The starting design is a 125-residue nanobody, modelled against the helices and a loop of an RNA polymerase sigma-70 region 2 domain-containing protein from the Parcubacteria group. All structures and effects described here are model predictions, and none has been tested by experiment.

Target sequence: MLGKRFEKELEMIENALQDEQSKDEFKEYLKPLVEAIAEAYYKNKKARRVSKKKLIEAGWAHFDFALKKYKERAELMMERKNELFYFSTYFTWFIRQGIVEYLKSLDKK

Starting binder: DVQLVESGGGSVQAGGSLRLSCAASGKTSSIKAMGWFRQAPGKEREGVAAGASSDGPTYYADSVKGRFTVSLDNAENTVYLQMNSLKPEDTALYYCAAASEFPLNPLSPSEYDYWGQGTQVTVSS

Here is the predicted structure of the unmutated complex.
Amino acid sequence: MLGKRFEKELEMIENALQDEQSKDEFKEYLKPLVEAIAEAYYKNKKARRVSKKKLIEAGWAHFDFALKKYKERAELMMERKNELFYFSTYFTWFIRQGIVEYLKSLDKK
Amino acid sequence: DVQLVESGGGSVQAGGSLRLSCAASGKTSSIKAMGWFRQAPGKEREGVAAGASSDGPTYYADSVKGRFTVSLDNAENTVYLQMNSLKPEDTALYYCAAASEFPLNPLSPSEYDYWGQGTQVTVSS
Repeated sequence: MLGKRFEKELEMIENALQDEQSKDEFKEYLKPLVEAIAEAYYKNKKARRVSKKKLIEAGWAHFDFALKKYKERAELMMERKNELFYFSTYFTWFIRQGIVEYLKSLDKK
Repeated sequence: DVQLVESGGGSVQAGGSLRLSCAASGKTSSIKAMGWFRQAPGKEREGVAAGASSDGPTYYADSVKGRFTVSLDNAENTVYLQMNSLKPEDTALYYCAAASEFPLNPLSPSEYDYWGQGTQVTVSS
């Protein structure tokens, strides 16, 4: 059985794919996750003096791709099995990717 | 494409430790995640541990949390599995795997594109 949080997240994803206001609302729902990961990078000295705000912005860089990719793959997994992860778990990969890419871009300058 | 070679398997007594290594070669720039899987005789292959980078998230099966640690060396395209407090139930053929896309479920074998030949871990009581 899917939990109430999981069903809420799926509904928010469907709405976010249809209009920008719903997408902004879904981003507000995910904001604590992005901020927590960015905070971890900010406190863990990755050798640079970067603002927490910039790390948060970088954490969003792949959000649209992650959202689209999740919908595509989650539909396939539901057809085959009843196991489906939260989008928030999947999105963690992309949050970190965006931050790491940003930090690497600073090294080249 | 990508070739994976495991090493470090062997036999130990319960409570002992082993460290598995998996080196990736070939088109390694396409790898987004690496993980460890295991298969005991008569059982299905199950995910043990997975990660994307040395400073990225790691995922563990509940049965190994607190005992096993996955780590990645991005510079050498190598993933390690430190196995402590080993139990007879950990006896299995351990596989290294790599995915070219971020996995939706990091511990699901179906998410991984490339596989090693496996290395045997045997834990005696």

Residues are numbered sequentially along each chain, not by an antibody scheme. The target's Trp93 is surrounded by the binder's Ala33 from CDR1, Ala52, Pro57 and Tyr59 from CDR2, and Phe102, Pro103 and Pro106 from CDR3. Binder Leu104 lies against target Tyr70, Arg73, Ala74, Met77 and Tyr90, and binder Glu111 forms a salt bridge with Arg73. Each variant is made from and compared with the reference, the best design so far.

Introducing Phe102 to Ser and Leu104 to Lys into the binder decreases its predicted affinity. In the reference, Phe102 rests against target Trp93, Phe94 and Gln97, while Leu104 occupies the largely nonpolar patch around Tyr70 and Tyr90. The variant cannot be placed reliably. Losing an aromatic ring and putting a positive charge near target Arg73 are both plausible costs, but their effects cannot be separated.

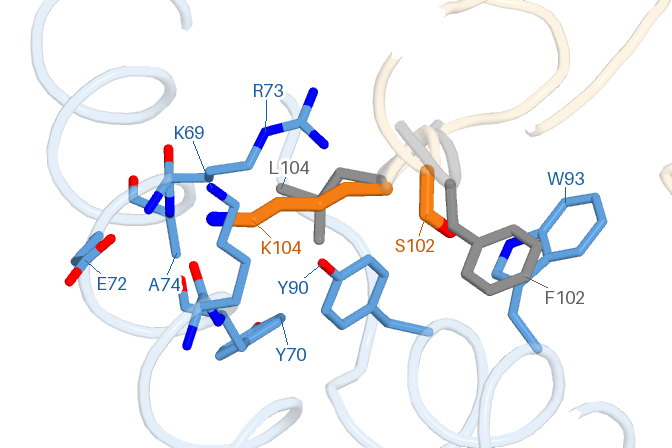
Phe102 to Ser and Leu104 to Lys, laid onto the earlier pose near target Tyr70, Arg73, Tyr90 and Trp93, with old side chains gray, new ones orange and target residues blue. Only one of the repeated predictions is pictured each time, with dashes for its possible hydrogen bonds; the text goes by what most predictions agree on, which may be fewer bonds.

If Pro106 to Glu is applied to the binder, binding is expected to go down. The proline touches target Phe85 and Trp93, and with glutamate no dependable pose emerges. A carboxylate is probably a poor partner for these aromatic rings, and the loop may also miss proline's rigidity.

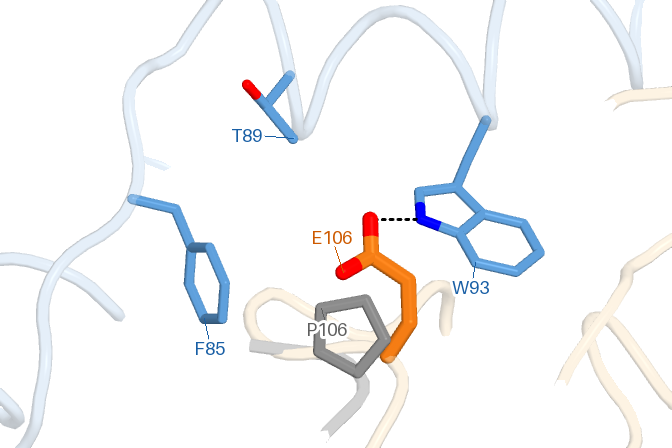
Pro106 to Glu, with target Phe85, Thr89 and Trp93.

The Asn105 to Gln variant is predicted to bind about as tightly as the reference. Asparagine contacts target Phe85, whereas the longer glutamine reaches Met77 and Glu83 and hydrogen-bonds to Arg80. Binder Ser53 also gains a hydrogen bond to target Arg96. The new contacts bring no net benefit, and Asn105 stays.

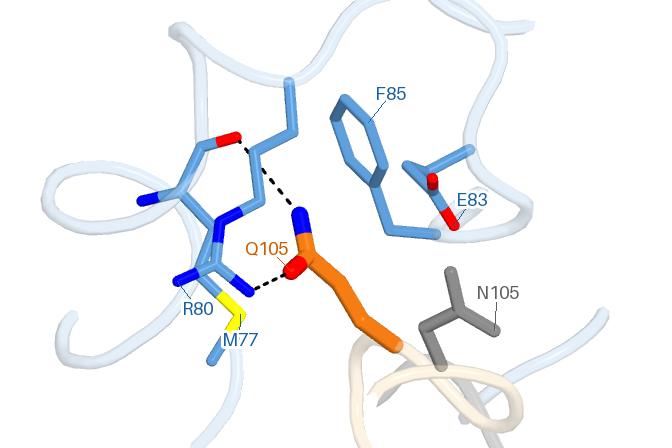
Asn105 to Gln, with target Met77, Arg80, Glu83 and Phe85.

Introducing Asp55 to Gly increases the predicted affinity. The aspartate takes part in a backbone hydrogen bond with target Arg96, while glycine only grazes Tyr41 and Arg96. Further along CDR2, binder Tyr59 gains hydrogen bonds to target Thr92 and the backbone of Thr89. Glycine's flexibility may let the loop settle more comfortably. This variant becomes the reference.

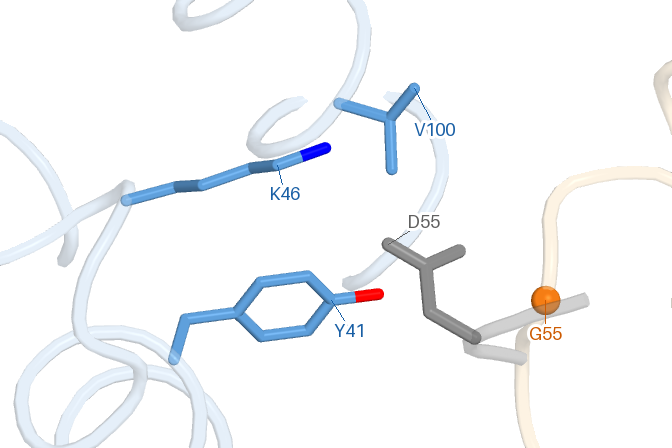
Asp55 to Gly, with target Tyr41, Lys46 and Val100.

With Pro57 to Ser applied, binding is expected to go up. Serine keeps the proline's contacts with target Trp93 and Arg96 but gives up Thr92. Binder Tyr59 leaves target Thr89 and hydrogen-bonds to the backbone of Trp93, and binder Leu104 takes over from Pro106 against target Phe85. Removing the proline's constraint may allow a better fit overall. The reference now carries Gly55 and Ser57.

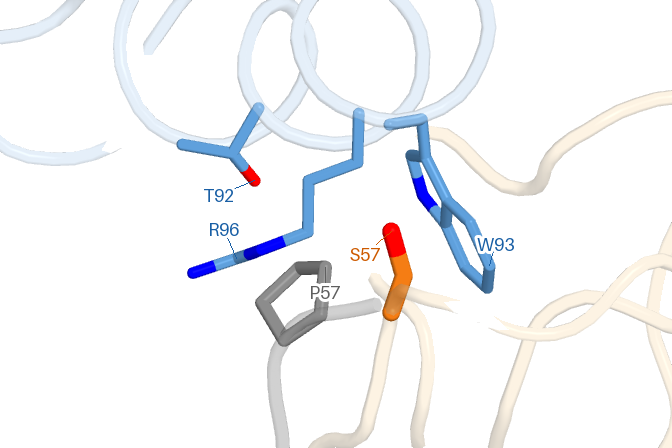
Pro57 to Ser, with target Thr92, Trp93 and Arg96.

The Ser110 to Glu variant is predicted to bind less tightly than the reference. The serine just brushes target Lys81, and glutamate just brushes Asn82, finding no salt bridge. Such marginal contacts do not explain the decline.

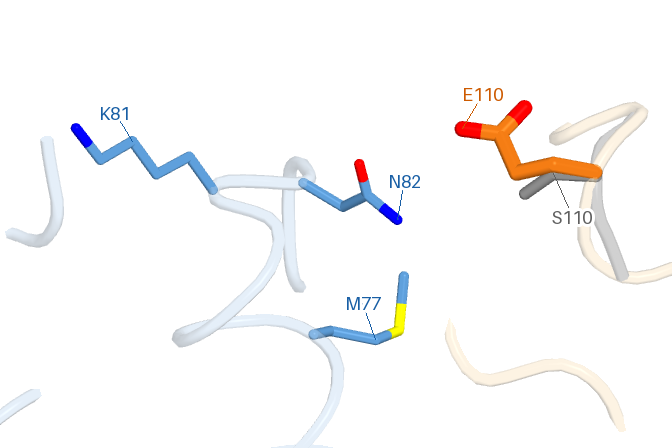
Ser110 to Glu, with target Met77, Lys81 and Asn82.

Introducing Gly55 to Ile and Phe102 to Pro sharply decreases the predicted affinity. Gly55 only skims target Val100 in the reference, but Phe102 covers Trp93, Phe94 and Gln97 and makes a backbone hydrogen bond to Arg73. The variant's placement is too uncertain to interpret. Isoleucine could restrict CDR2, and proline both removes the aromatic ring and constrains CDR3, so either may be responsible.

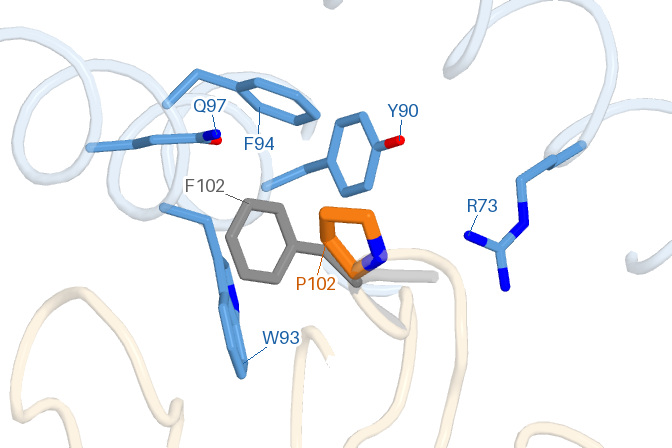
Phe102 to Pro, with target Arg73, Tyr90, Trp93, Phe94 and Gln97.

If Ala52 to Ser is applied, binding is expected to drop. Both side chains touch target Trp93, and the contact with target Phe85 passes from binder Leu104 back to Pro106. Serine gains no hydrogen bond to the target, so its hydroxyl may be an uncompensated polar group beside the indole ring.

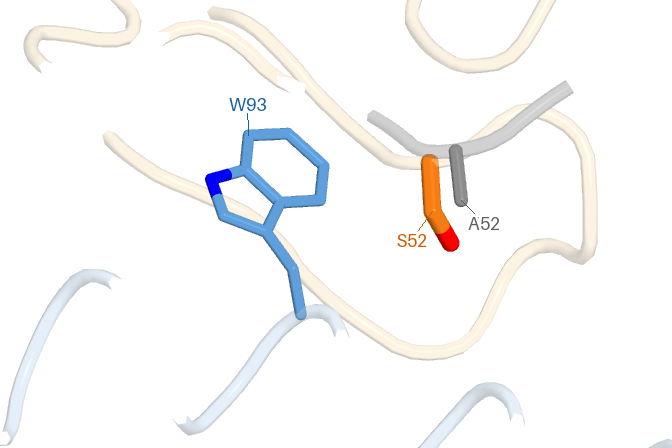
Ala52 to Ser, with target Trp93.

The variant with Pro103 to Val and Asn105 to Val is predicted to bind far less tightly. In the reference, Pro103 lies against target Trp93 and hydrogen-bonds to it through the backbone, and Asn105 touches Phe85. No convincing pose is found for the variant. The two β-branched residues may distort the tip of CDR3, though neither can be blamed individually.

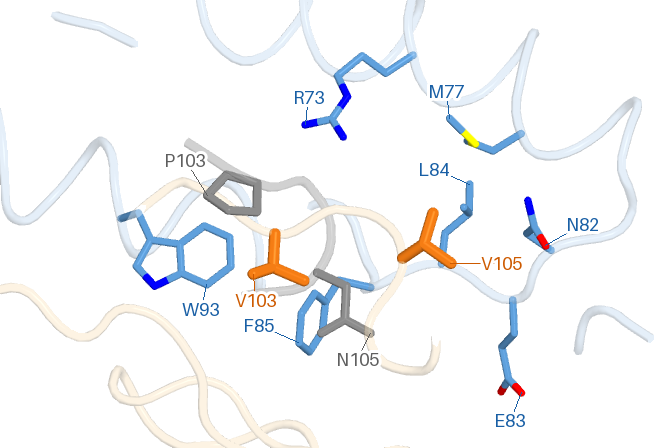
Pro103 to Val and Asn105 to Val, with target Arg73, Glu83, Phe85 and Trp93.

Introducing Ser57 to Ala and Phe102 to Trp lowers the predicted affinity. Alanine still touches target Trp93 and Arg96. Tryptophan keeps the phenylalanine's contacts and adds a hydrogen bond to target Gln97. The contacts give no reason for the loss, which could come from the larger ring, the missing hydroxyl or both.

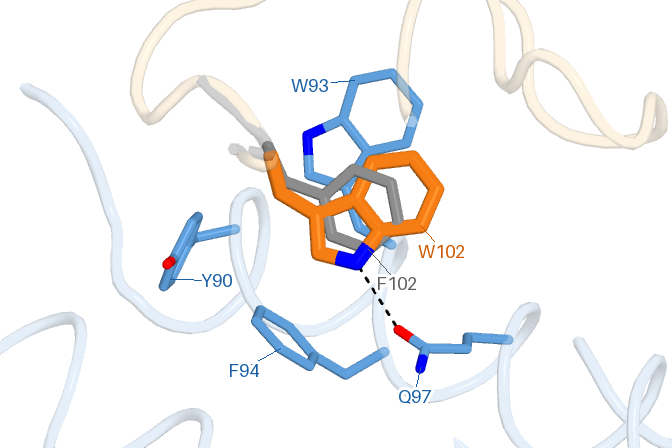
Phe102 to Trp, with target Tyr90, Trp93, Phe94 and Gln97.

If Tyr59 to Phe and Ser110 to Asn are applied, binding is expected to weaken. Phenylalanine remains against target Trp93 but cannot make the tyrosine's hydrogen bonds to Thr92 and the Trp93 backbone. Asn110 has no lasting target contact, where serine grazed Lys81. The lost hydroxyl is a tempting explanation, but Ser110 to Glu has already shown that position 110 can matter on its own.

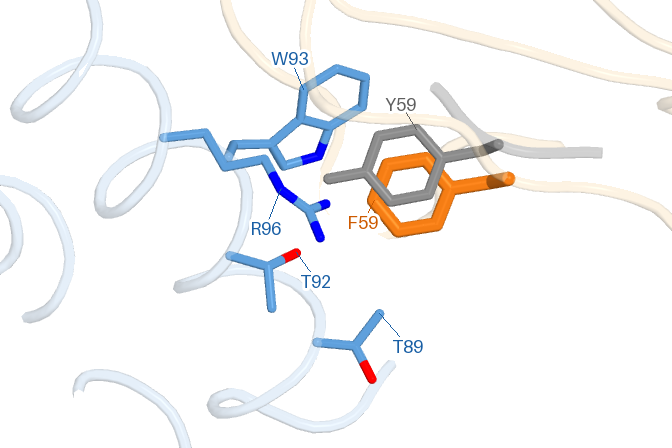
Tyr59 to Phe, with target Thr89, Thr92, Trp93 and Arg96.

The variant with Ala52 to Gly and Ser54 to Asp is predicted to bind less tightly than the reference. Ser54 only skims target Val100 and Lys104, whereas aspartate forms a salt bridge with Arg96, to which binder Ser57 now also hydrogen-bonds. Glycine, however, hardly reaches target Trp93, and the hydrogen bonds from binder Tyr59 and the Phe102 backbone disappear. The new charge pair seems not to make up for the looser fit, although neither mutation is isolated.

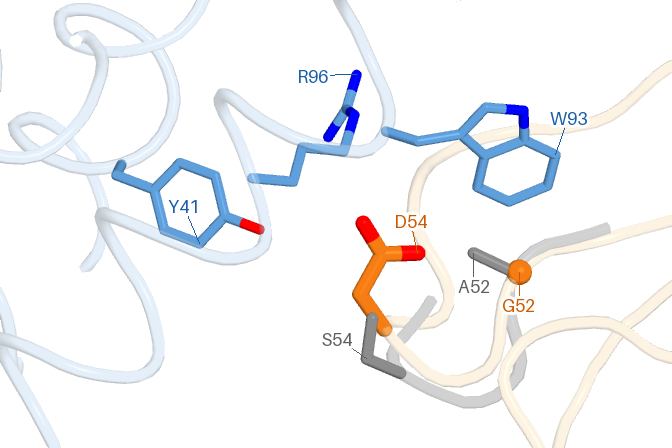
Ala52 to Gly and Ser54 to Asp, with the old binder laid onto the new pose beside target Tyr41, Trp93 and Arg96.

Introducing Ser110 to Leu greatly decreases the predicted affinity. Locally, a faint contact with target Lys81 is merely exchanged for one with Asn82. Elsewhere, target Arg73 loses its salt bridge with binder Glu101 and its hydrogen bond to the Phe102 backbone. This suggests that the residue at 110 influences how the rest of CDR3 sits.

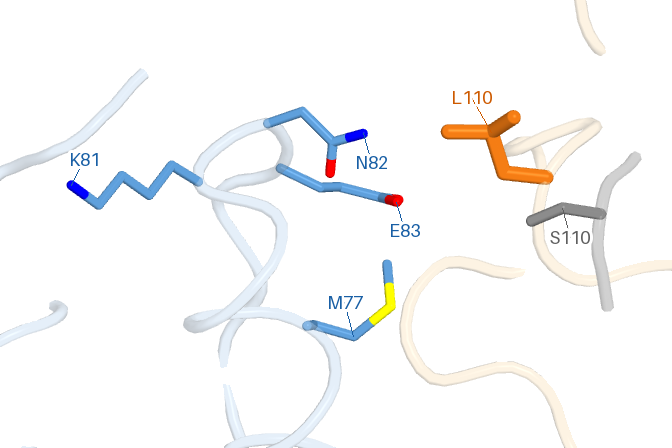
Ser110 to Leu, with target Met77, Lys81, Asn82 and Glu83.

If Ser108 to Leu is applied, binding is expected to go down. Serine has no persistent contact with the target, and leucine reaches Asn82. Meanwhile, binder Tyr59 loses its hydrogen bonds to target Thr92 and the Trp93 backbone. The added bulk may shift the binder without finding a good fit in return.

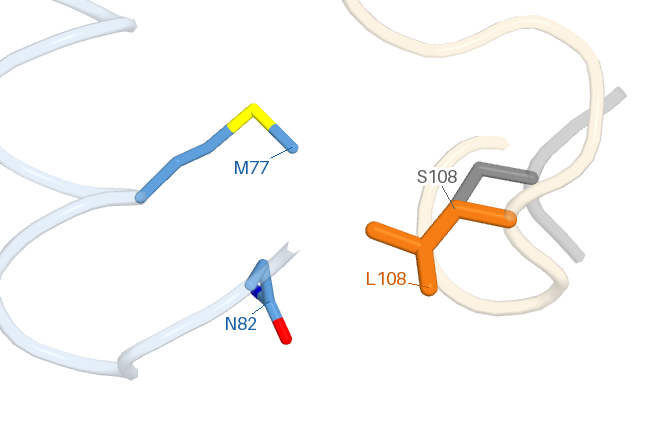
Ser108 to Leu, with target Met77 and Asn82.

The Phe102 to Val variant is predicted to bind far less tightly than the reference, and it has no reliable pose. This time the change at 102 stands alone. Valine is hydrophobic but short and branched, and probably cannot span target Trp93, Phe94 and Gln97 as the flat phenyl ring does.

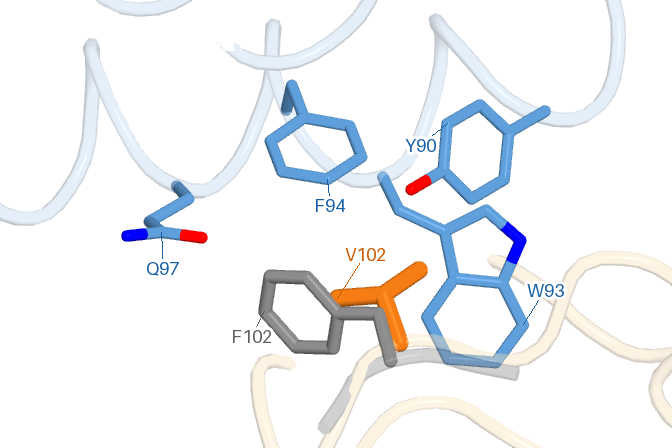
Phe102 to Val, with target Tyr90, Trp93, Phe94 and Gln97.

Introducing Leu104 to Tyr causes a large fall in predicted affinity. Tyrosine keeps the leucine's contacts with target Tyr70, Arg73, Met77 and Tyr90 and adds a hydrogen bond to the Lys69 backbone, but loses Phe85. Binder Tyr59's hydrogen bonds and the salt bridge from binder Glu101 to target Arg73 also go. The ring is probably too long and rigid for this pocket and displaces the binder.

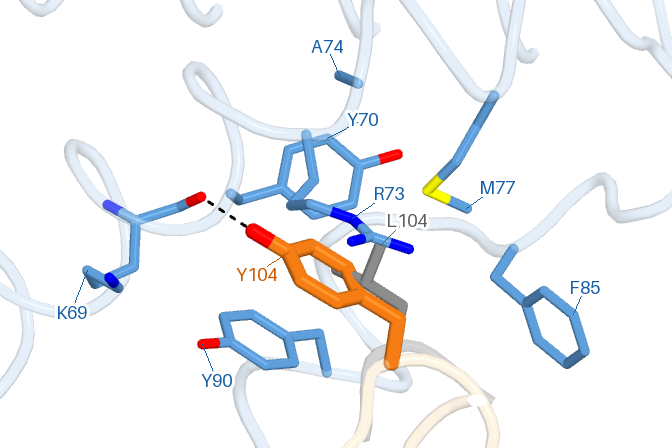
Leu104 to Tyr, with target Lys69, Tyr70, Arg73, Met77, Phe85 and Tyr90.

If Ala33 to Val and Ser108 to Leu are applied together, binding is expected to go up. Valine presents more nonpolar surface than alanine to target Trp93, and leucine, replacing a serine with no steady partner, now lies against Glu83. Binder Ser57 gains a hydrogen bond to target Arg96, binder Tyr59 reaches Phe85, and binder Leu104 trades Met77 for Leu84. Tyr59 again loses its hydrogen bonds, so that loss need not be decisive.

Because Leu108 alone is unfavorable on the same reference, adding Val33 is what reverses the outcome, perhaps by fitting Trp93 more snugly. Whether Val33 would help without Leu108 is unknown. Both are carried forward.

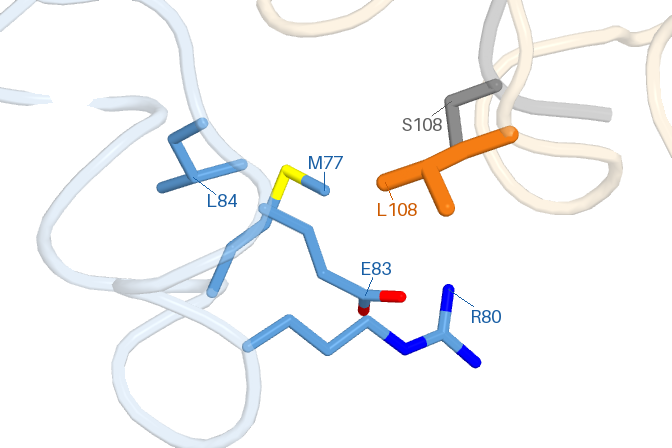
Ser108 to Leu, with target Met77, Arg80, Glu83 and Leu84.

The Ser110 to Glu variant of this new reference is predicted to bind about as tightly as the reference itself. Ser110 now hydrogen-bonds to target Arg80, and glutamate replaces that bond with a salt bridge. Having a charged partner within reach may be why a previously unfavorable mutation is now tolerated. With no clear gain, Ser110 stays.

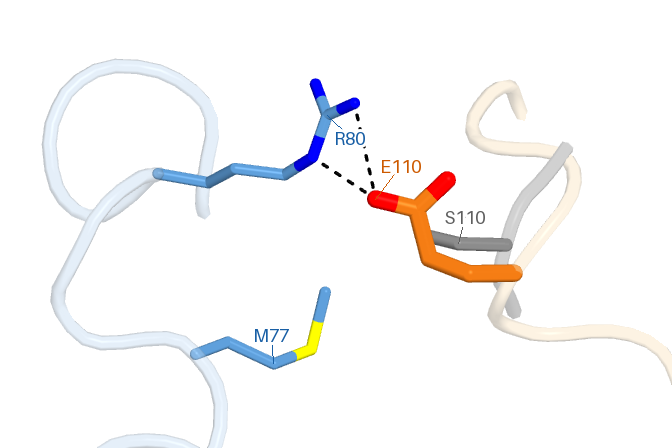
Ser110 to Glu, with target Met77 and Arg80.

The best design overall carries Ala33 to Val, Asp55 to Gly, Pro57 to Ser and Ser108 to Leu. It is predicted to bind far better than the start, although confidence in its modelled interface is only moderate.

Final binder: DVQLVESGGGSVQAGGSLRLSCAASGKTSSIKVMGWFRQAPGKEREGVAAGASSGGSTYYADSVKGRFTVSLDNAENTVYLQMNSLKPEDTALYYCAAASEFPLNPLLPSEYDYWGQGTQVTVSS

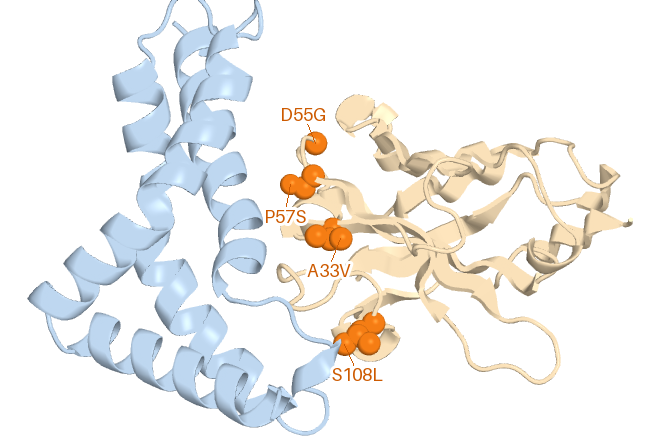
The final complex, with the target pale blue, the binder pale orange and side chains that differ from the start as orange spheres.

For this target, the predictions favor a close, mostly nonpolar enclosure of Trp93, built from the binder's Val33, Ala52, Ser57, Tyr59, Phe102, Pro103 and Pro106. They favor phenylalanine at binder position 102, spanning target Trp93, Phe94 and Gln97, and leucine at 104, among target Tyr70, Arg73, Ala74, Leu84 and Tyr90. In CDR2 they prefer small residues, with glycine at 55 and serine at 57, the latter able to hydrogen-bond to target Arg96. Leucine at 108 is supported only alongside Val33.

Around this core, binder Glu101 and Glu111 pair with target Lys69 and Arg73, and binder Asn105 and Ser110 hydrogen-bond to the target's Glu83 backbone and Arg80. The predictions argue against valine at binder position 102, tyrosine at 104, glutamate at 106, serine at 52 and leucine at 110. They also advise against prizing an extra hydrogen bond or salt bridge for its own sake, since several variants gain one without improving, and the fit around the target's aromatic residues appears to matter more.